# Reading a nanobody interface on a proline-rich loop

Near the far end of this small target protein, a leucine stands out from a loop crowded with prolines. It is greasy and exposed, and several parts of the binder meet there. The target is UPF0235 protein DFQ59_105158 from Gammaproteobacteria, and the binder is a nanobody, a single antibody domain that grips with three loops, CDR1 to CDR3. Everything said here about structure and binding was computed; nothing was measured in a laboratory.

Target sequence: MSWYRWEDDELHLFLHIQPRASRDEVTGIQGDRLKVRITAPPVEGRANAHLVKFLAKLLGVPRSRVRVASGEQGRQKHLVVTNPGLLPPPLDAASRSGARTMDKG

Starting nanobody: QVQLQESGGGLVQAGGSLRLSCAASGNAGENYVMGWYRQAPGKEREFVAAIQSDGQFYYADSVKGRFTISRDNAKNTVYLQMNSLKPEDTAVYYCASGAPSYWGQGTQVTVSS

Residues are numbered sequentially along each chain.

## The loop, the helix and the starting grip

The leucine is the target's L86. In the starting design, the binder's V33, Y37, F47, A50 and A96 all rested against it, a mostly nonpolar cluster suited to a nonpolar residue. F47 and Y58 also covered the target's prolines P88 and P89. In CDR3, S97 and G98 made backbone-to-backbone hydrogen bonds with the target's L86 and G85.

A second patch lies on the target's helix. There the binder's D54 formed a salt bridge with K57, and Q52 hydrogen-bonded to the backbone of K57 and L58. Nearby sit two more positive target residues, R63 and R65. Each candidate below was compared with the best design so far.

## The tips of CDR1 and CDR3

The first candidate combined three swaps: Y32N in CDR1, with A99L and P100G in CDR3. Its predicted binding was stronger, so all three were carried forward. N32 grazed the target's G60 much as Y32 had. L99 gained a nonpolar contact with V61, where A99 had only brushed G60, and G100 formed a backbone-to-backbone hydrogen bond with N83. The larger greasy side chain at 99 may have helped, but the three swaps were not separated.

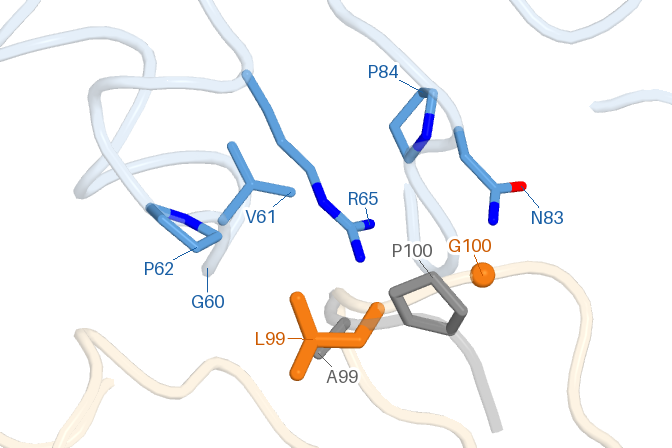
Close-up of P100G and A99L, with the old side chains in gray, the new ones in orange and target residues including G60, V61, R65 and N83 in blue. Here and below, any dashes link polar atoms that lie close in one sampled model; the text counts only contacts that most of the models share.

The next candidate carried N31D and V33P in CDR1 and S101D in CDR3. It ranked far worse, and the best design so far stayed in place. N31 had been resting on the target's K57, V33 on L59 and G60, and S101 had lightly met N83. The model found no placement it could trust for the new version, so its contacts can't be read. Proline's rigidity at 33 is one possible cause, though any of the three swaps could be responsible.

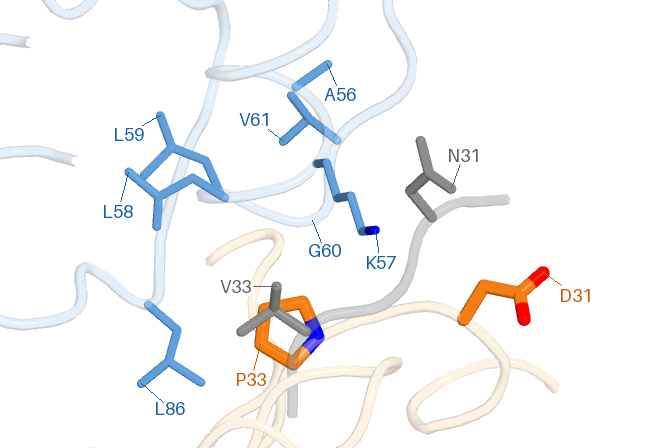
Close-up of V33P and N31D, with target residues including K57, L59, G60 and L86.

N31H was then tried alone. Predicted binding was unchanged, and the swap was not kept. N31 had touched K57, while H31 held no lasting contact with the target. At this stage, then, the model put little weight on that contact.

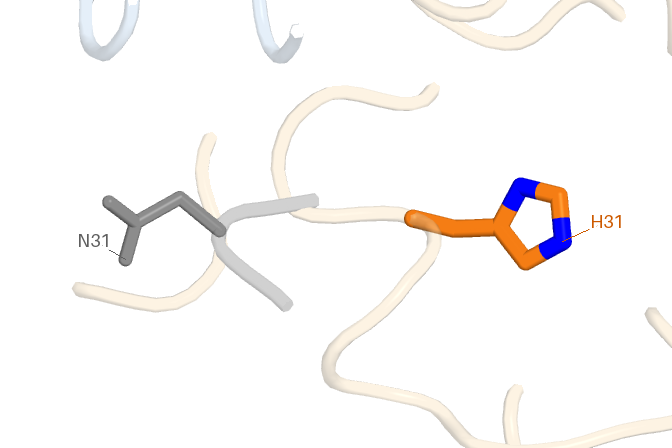
Close-up of N31H, with the old binder laid onto the new pose; no target residue is close enough to be drawn.

## The tyrosine over the prolines, and CDR3

Another candidate brought together E30I in CDR1, Y58A in CDR2 and G100V in CDR3. By the model it was much less likely to bind, and it was set aside. E30 had no stable partner at that point, but Y58 covered P88 and P89, and G100 held its backbone hydrogen bond with N83. Alanine is too small to cover the prolines as tyrosine does, which may have contributed; the blame can't be divided among the three.

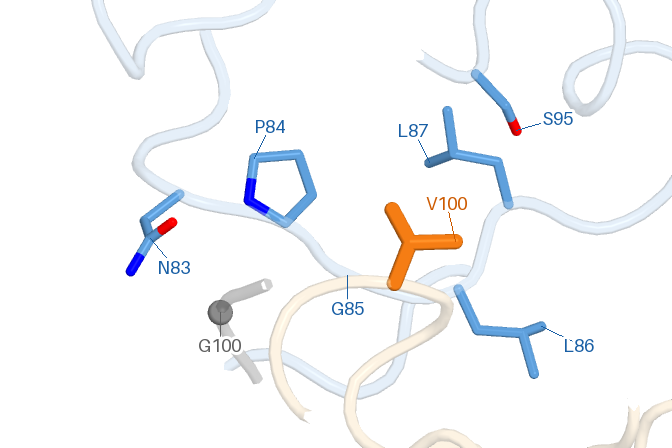
Close-up of G100V, with the variant laid onto the earlier design's pose and target residues including N83, G85 and L86.

N31Q, Y58F and S101Y came next as a set. The set underperformed badly in silico, and none of it was kept. Y58F is the mildest of these changes, since phenylalanine keeps the aromatic ring and loses only the hydroxyl. Because the predicted complex was too uncertain to interpret, the contacts don't show which swap did the harm.

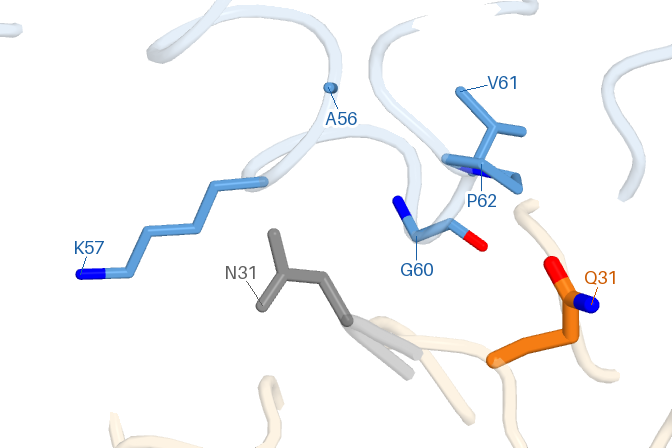
Close-up of N31Q, with the variant laid onto the earlier design's pose and target residues including K57, G60 and V61.

The following candidate placed G35D at the end of CDR1 and G98N and L99Y in CDR3. Predicted binding was greatly reduced, leaving the best design so far as it was. G35 sat close to the target's L86, G98 made its backbone hydrogen bond with G85, and L99 lay against V61. A charged aspartate next to a greasy leucine is a plausible problem, but the two CDR3 swaps may have mattered as much.

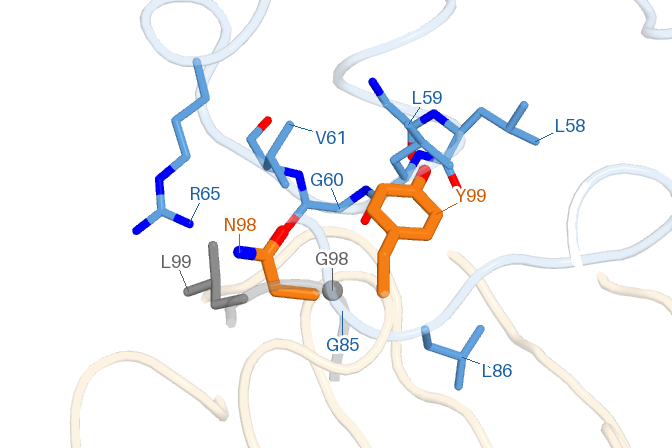
Close-up of L99Y and G98N, with the variant laid onto the earlier design's pose and target residues including V61, R65, G85 and L86.

## The inner face of CDR1

V33A, a lone swap, trimmed a nonpolar side chain facing the target's L59 and G60. The candidate ranked better, and A33 was carried forward. A33 itself touched L59, G60 and L86 only lightly. Elsewhere, L99 moved from V61 to P62 and its backbone hydrogen-bonded to R65, while F47 lost its contact with L86 and S97 its backbone hydrogen bond there. The smaller side chain may have let the surfaces settle together better.

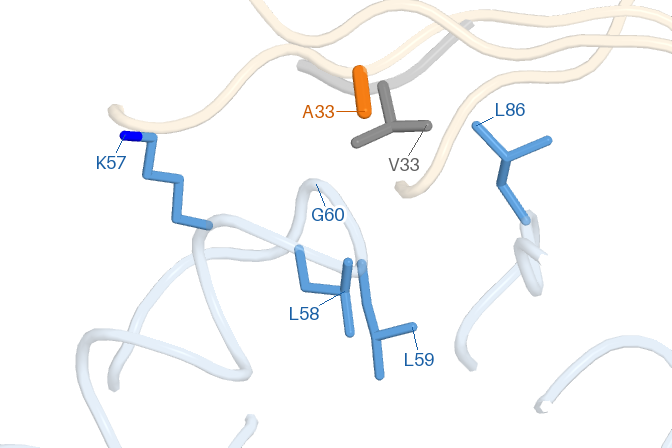
Close-up of V33A, with target residues including L59, G60 and L86.

G35S, Y59L in CDR2 and G98S were then tested together. This candidate ranked far worse and was dropped. G35 lay near L86, Y59 touched P89 lightly, and G98 kept its backbone hydrogen bond with G85. No reliable pose emerged, and as a group the swaps don't reveal which one was at fault.

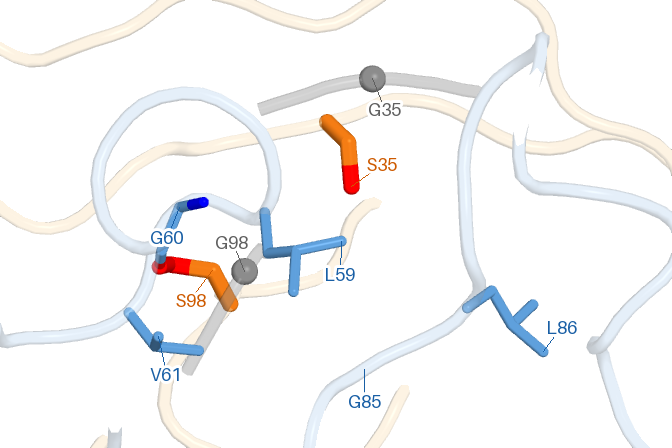
Close-up of G98S and G35S, with target residues including L59, G60, G85 and L86.

## The glutamate of CDR1 and the serines of CDR3

E30S was a single swap in CDR1. It made predicted binding far weaker, so E30 stayed. In the best design so far, E30 rested on the target's P62, formed a salt bridge with R63 and hydrogen-bonded to that residue's backbone. S30 kept none of this, and neighboring N31 lost its contacts with K57, G60 and V61. Serine is short and uncharged, so it probably can't replace what glutamate offers beside an arginine.

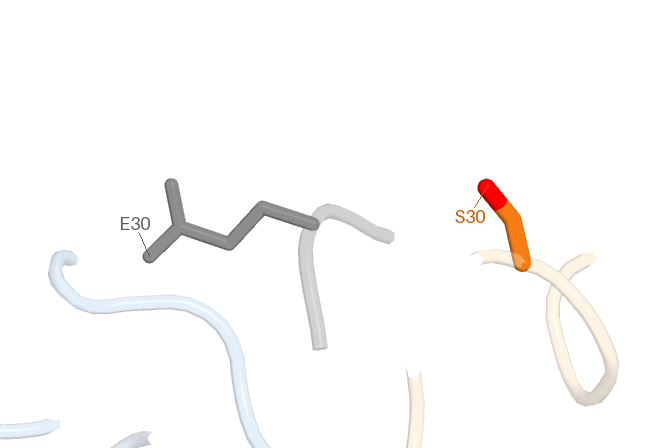
Close-up of E30S, with the old binder laid onto the new pose; no target residue is close enough to be drawn.

S97I, also alone, changed a CDR3 residue lying lightly against the target's G85 and L86. The outcome was a much worse ranking, and S97 was retained. Isoleucine is greasy like L86, but it is also much bulkier than serine, and the likeliest reading is that it was too large for the space.

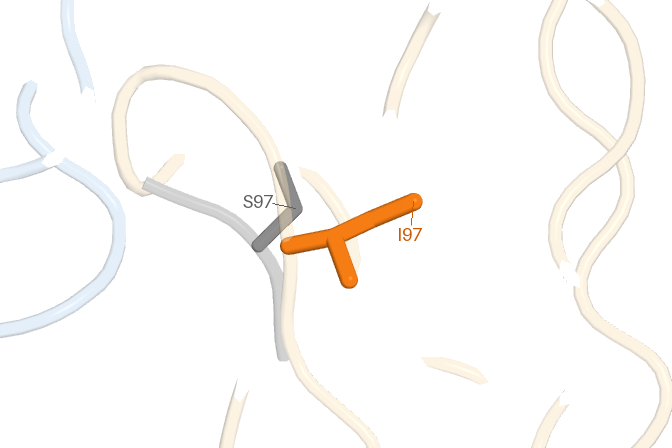
Close-up of S97I, with the variant laid onto the earlier design's pose; no target residue is close enough to be drawn.

Y59D, S101K and Y102V formed the next candidate. Predicted binding held level, and the swaps were not carried forward. D59 still touched P89 lightly. S101 had hydrogen-bonded to N83, whereas K101 merely lay against it, and V102 gave up a faint contact with the target's M102. The salt bridge between E30 and R63 also disappeared. The contacts don't explain why these losses left the ranking unmoved.

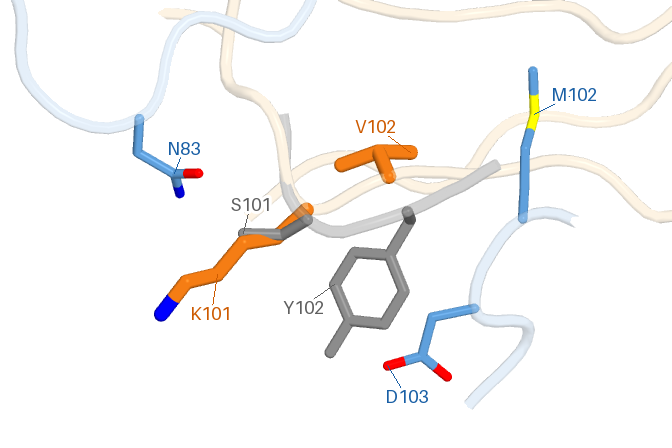
Close-up of S101K and Y102V, with target residues N83, M102 and D103.

## The glycine beside the leucine

G35S returned, this time by itself. Alone, it was enough to make the design far less likely to bind, by the model, and G35 was kept. Glycine has no side chain, and this one sits close to L86. Even serine's small side chain may crowd that spot.

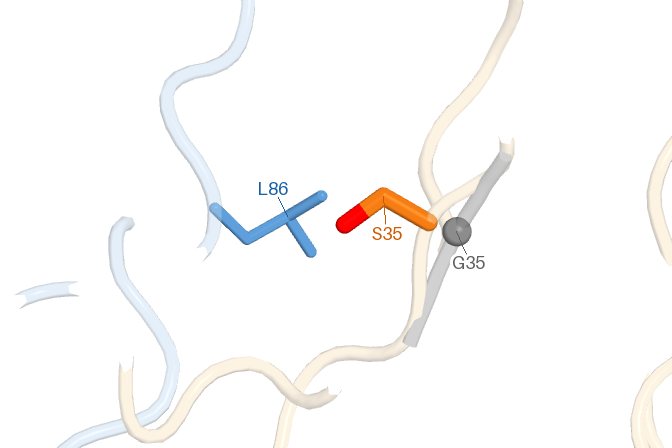
Close-up of G35S, with the variant laid onto the earlier design's pose and target residue L86.

G35T tested a slightly larger side chain at the same place. It too ranked far worse and was not adopted. Threonine adds bulk as serine does, so the result fits the same inference of limited room.

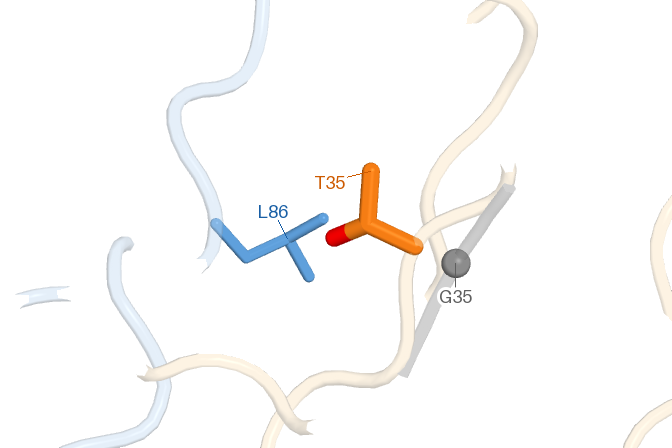
Close-up of G35T, with the variant laid onto the earlier design's pose and target residue L86.

## The end of CDR3, beside an arginine

The next candidate joined A28T in CDR1, Q56T in CDR2 and S101D in CDR3. It outperformed the best design so far in silico, and all three swaps were carried forward. Positions 28 and 56 had no lasting contact with the target before or after. D101 kept the hydrogen bond to N83 and added a salt bridge with R65. L99 now lay against R65, and G100 regained its backbone hydrogen bond with N83. The new negative charge facing an arginine is the likeliest source of the gain, though S101D was never tested alone.

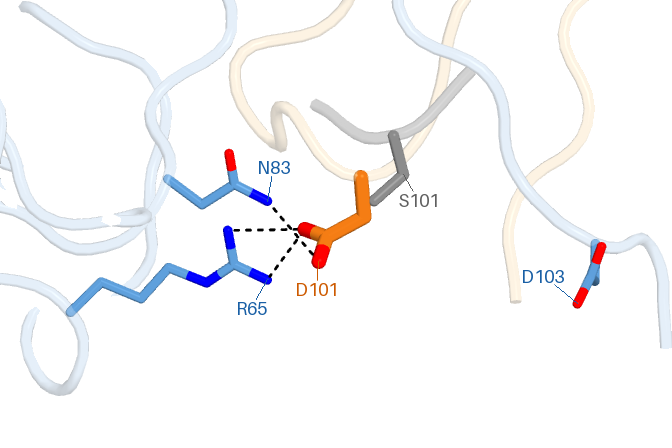
Close-up of S101D, with target residues R65, N83 and D103.

N31Q, G98T and L99E followed as a trio. Predicted binding dropped sharply, and the trio was rejected. By now N31 touched A56, K57 and G60 and hydrogen-bonded to the backbone of V61; G98 still had its backbone hydrogen bond with G85, and L99 lay against R65. An acid near R65 looks reasonable on charge alone, but the predicted pose was too unsure to show whether E99 ever met it.

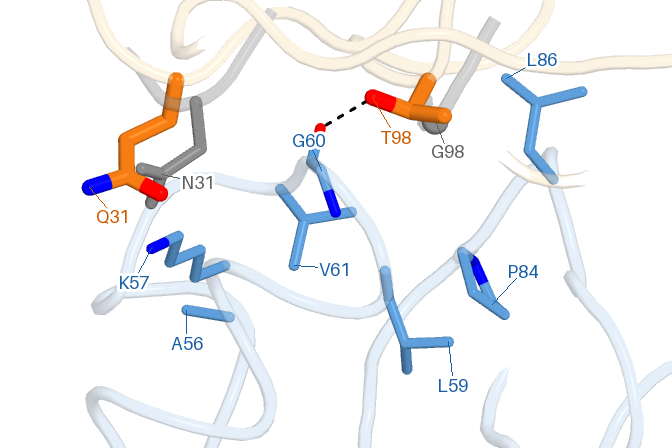
Close-up of G98T and N31Q, with target residues including K57, G60, V61 and L86.

## CDR3 as a whole, and its neighbors

A96V, G100H and D101Q altered three CDR3 positions at once. The candidate ranked far worse, and the earlier residues stayed. V96 still rested on L86, and H100 gained contacts with L86, L87 and S95. In exchange, the binder shifted on the target, D101's salt bridge with R65 was gone, and E30 lost its hold on P62 and R63. Glutamine carries no charge, so it couldn't replace that salt bridge, though the other swaps may have driven the shift.

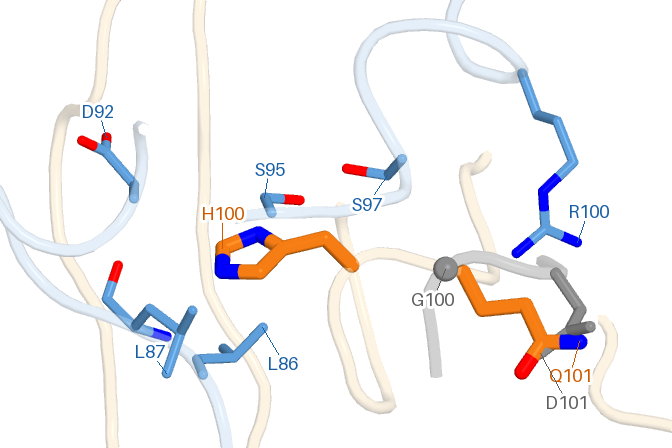
Close-up of G100H and D101Q, with the old binder laid onto the new pose and target residues including L86, L87, S95 and R100.

G35W, S97V and G98F put three larger side chains near G85 and L86. In silico the result was a steep loss, and nothing was kept. Tryptophan is far bulkier than the serine and threonine that had already failed to help at 35, so crowding is again the natural inference. The roles of V97 and F98 remain open.

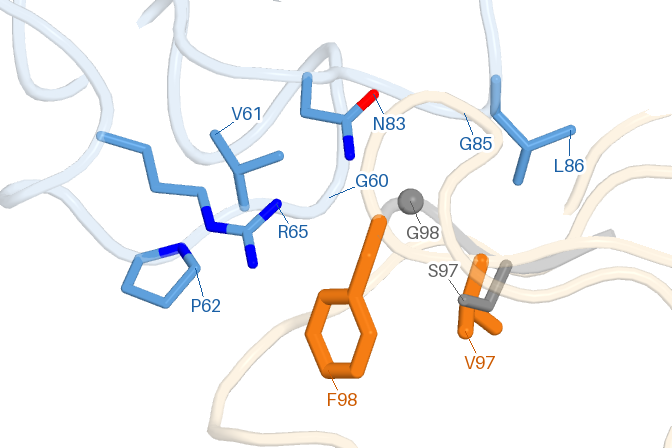
Close-up of G98F and S97V, with the variant laid onto the earlier design's pose and target residues including V61, N83, G85 and L86.

D54Y in CDR2 was combined with S97T and D101W in CDR3. Expected binding was far weaker, and the best design so far was left unchanged. D54 had paired with K57, and D101 with R65 and N83. Tyrosine and tryptophan carry no negative charge to offer those basic residues, which may explain part of the loss.

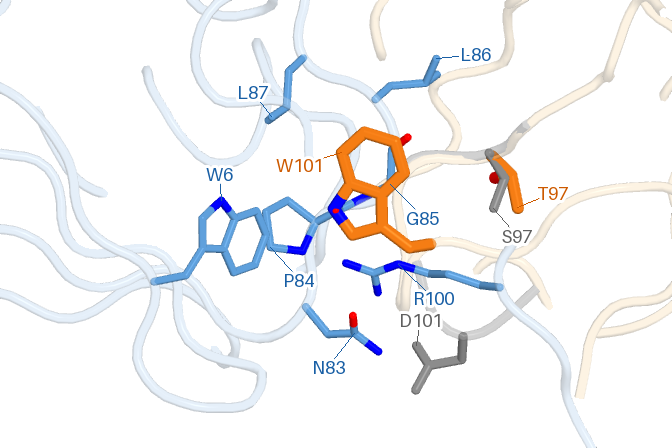
Close-up of D101W and S97T, with the variant laid onto the earlier design's pose and target residues including N83, L86 and R100.

## What this target wants from a binder

The overall best design carries Y32N, A99L, P100G, V33A, A28T, Q56T and S101D, and it ranked far better than the start.

Final nanobody: QVQLQESGGGLVQAGGSLRLSCAASGNTGENNAMGWYRQAPGKEREFVAAIQSDGTFYYADSVKGRFTISRDNAKNTVYLQMNSLKPEDTAVYYCASGLGDYWGQGTQVTVSS

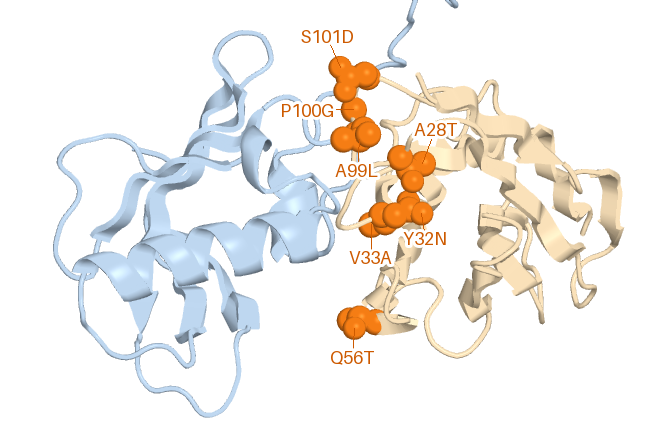
The whole final complex, with the target in pale blue, the binder in pale orange and the side chains that differ from the start as orange spheres.

The predictions favor a binder that meets two kinds of surface at once. Around the target's L86 and its prolines, they favor nonpolar and aromatic residues: Y37, F47, A50, Y58 and A96 all sit there in the final model. Replacements at Y58 appeared only in losing combinations, so its importance is likely but not isolated.

Along the basic stretch, the predictions favor acids. E30 faces R63, D54 faces K57 and D101 faces R65. The case is clearest for E30, where serine alone was costly, although one candidate lost the salt bridge to R63 without dropping in rank, so E30's other contacts may matter too. For D54 and D101 the evidence comes from combined swaps.

Small residues matter where the chains run close. G35 is best left as glycine, since serine and threonine each did great harm alone. S97 did not accept isoleucine, and valine and threonine there appeared only in poor combinations. G98, with its backbone hydrogen bond to G85, was never replaced successfully, but never tested alone. At 33, alanine was favored over valine.

N31 calls for more caution. Histidine made no difference in an early design, while glutamine and aspartate appeared only in losing groups. L99 is a reasonable nonpolar choice near V61, P62 and R65, but its share of the first gain is unknown.

In short, the predictions favor keeping the greasy cluster over L86, matching the target's positive charges with acids, and avoiding added bulk at 35 and 97.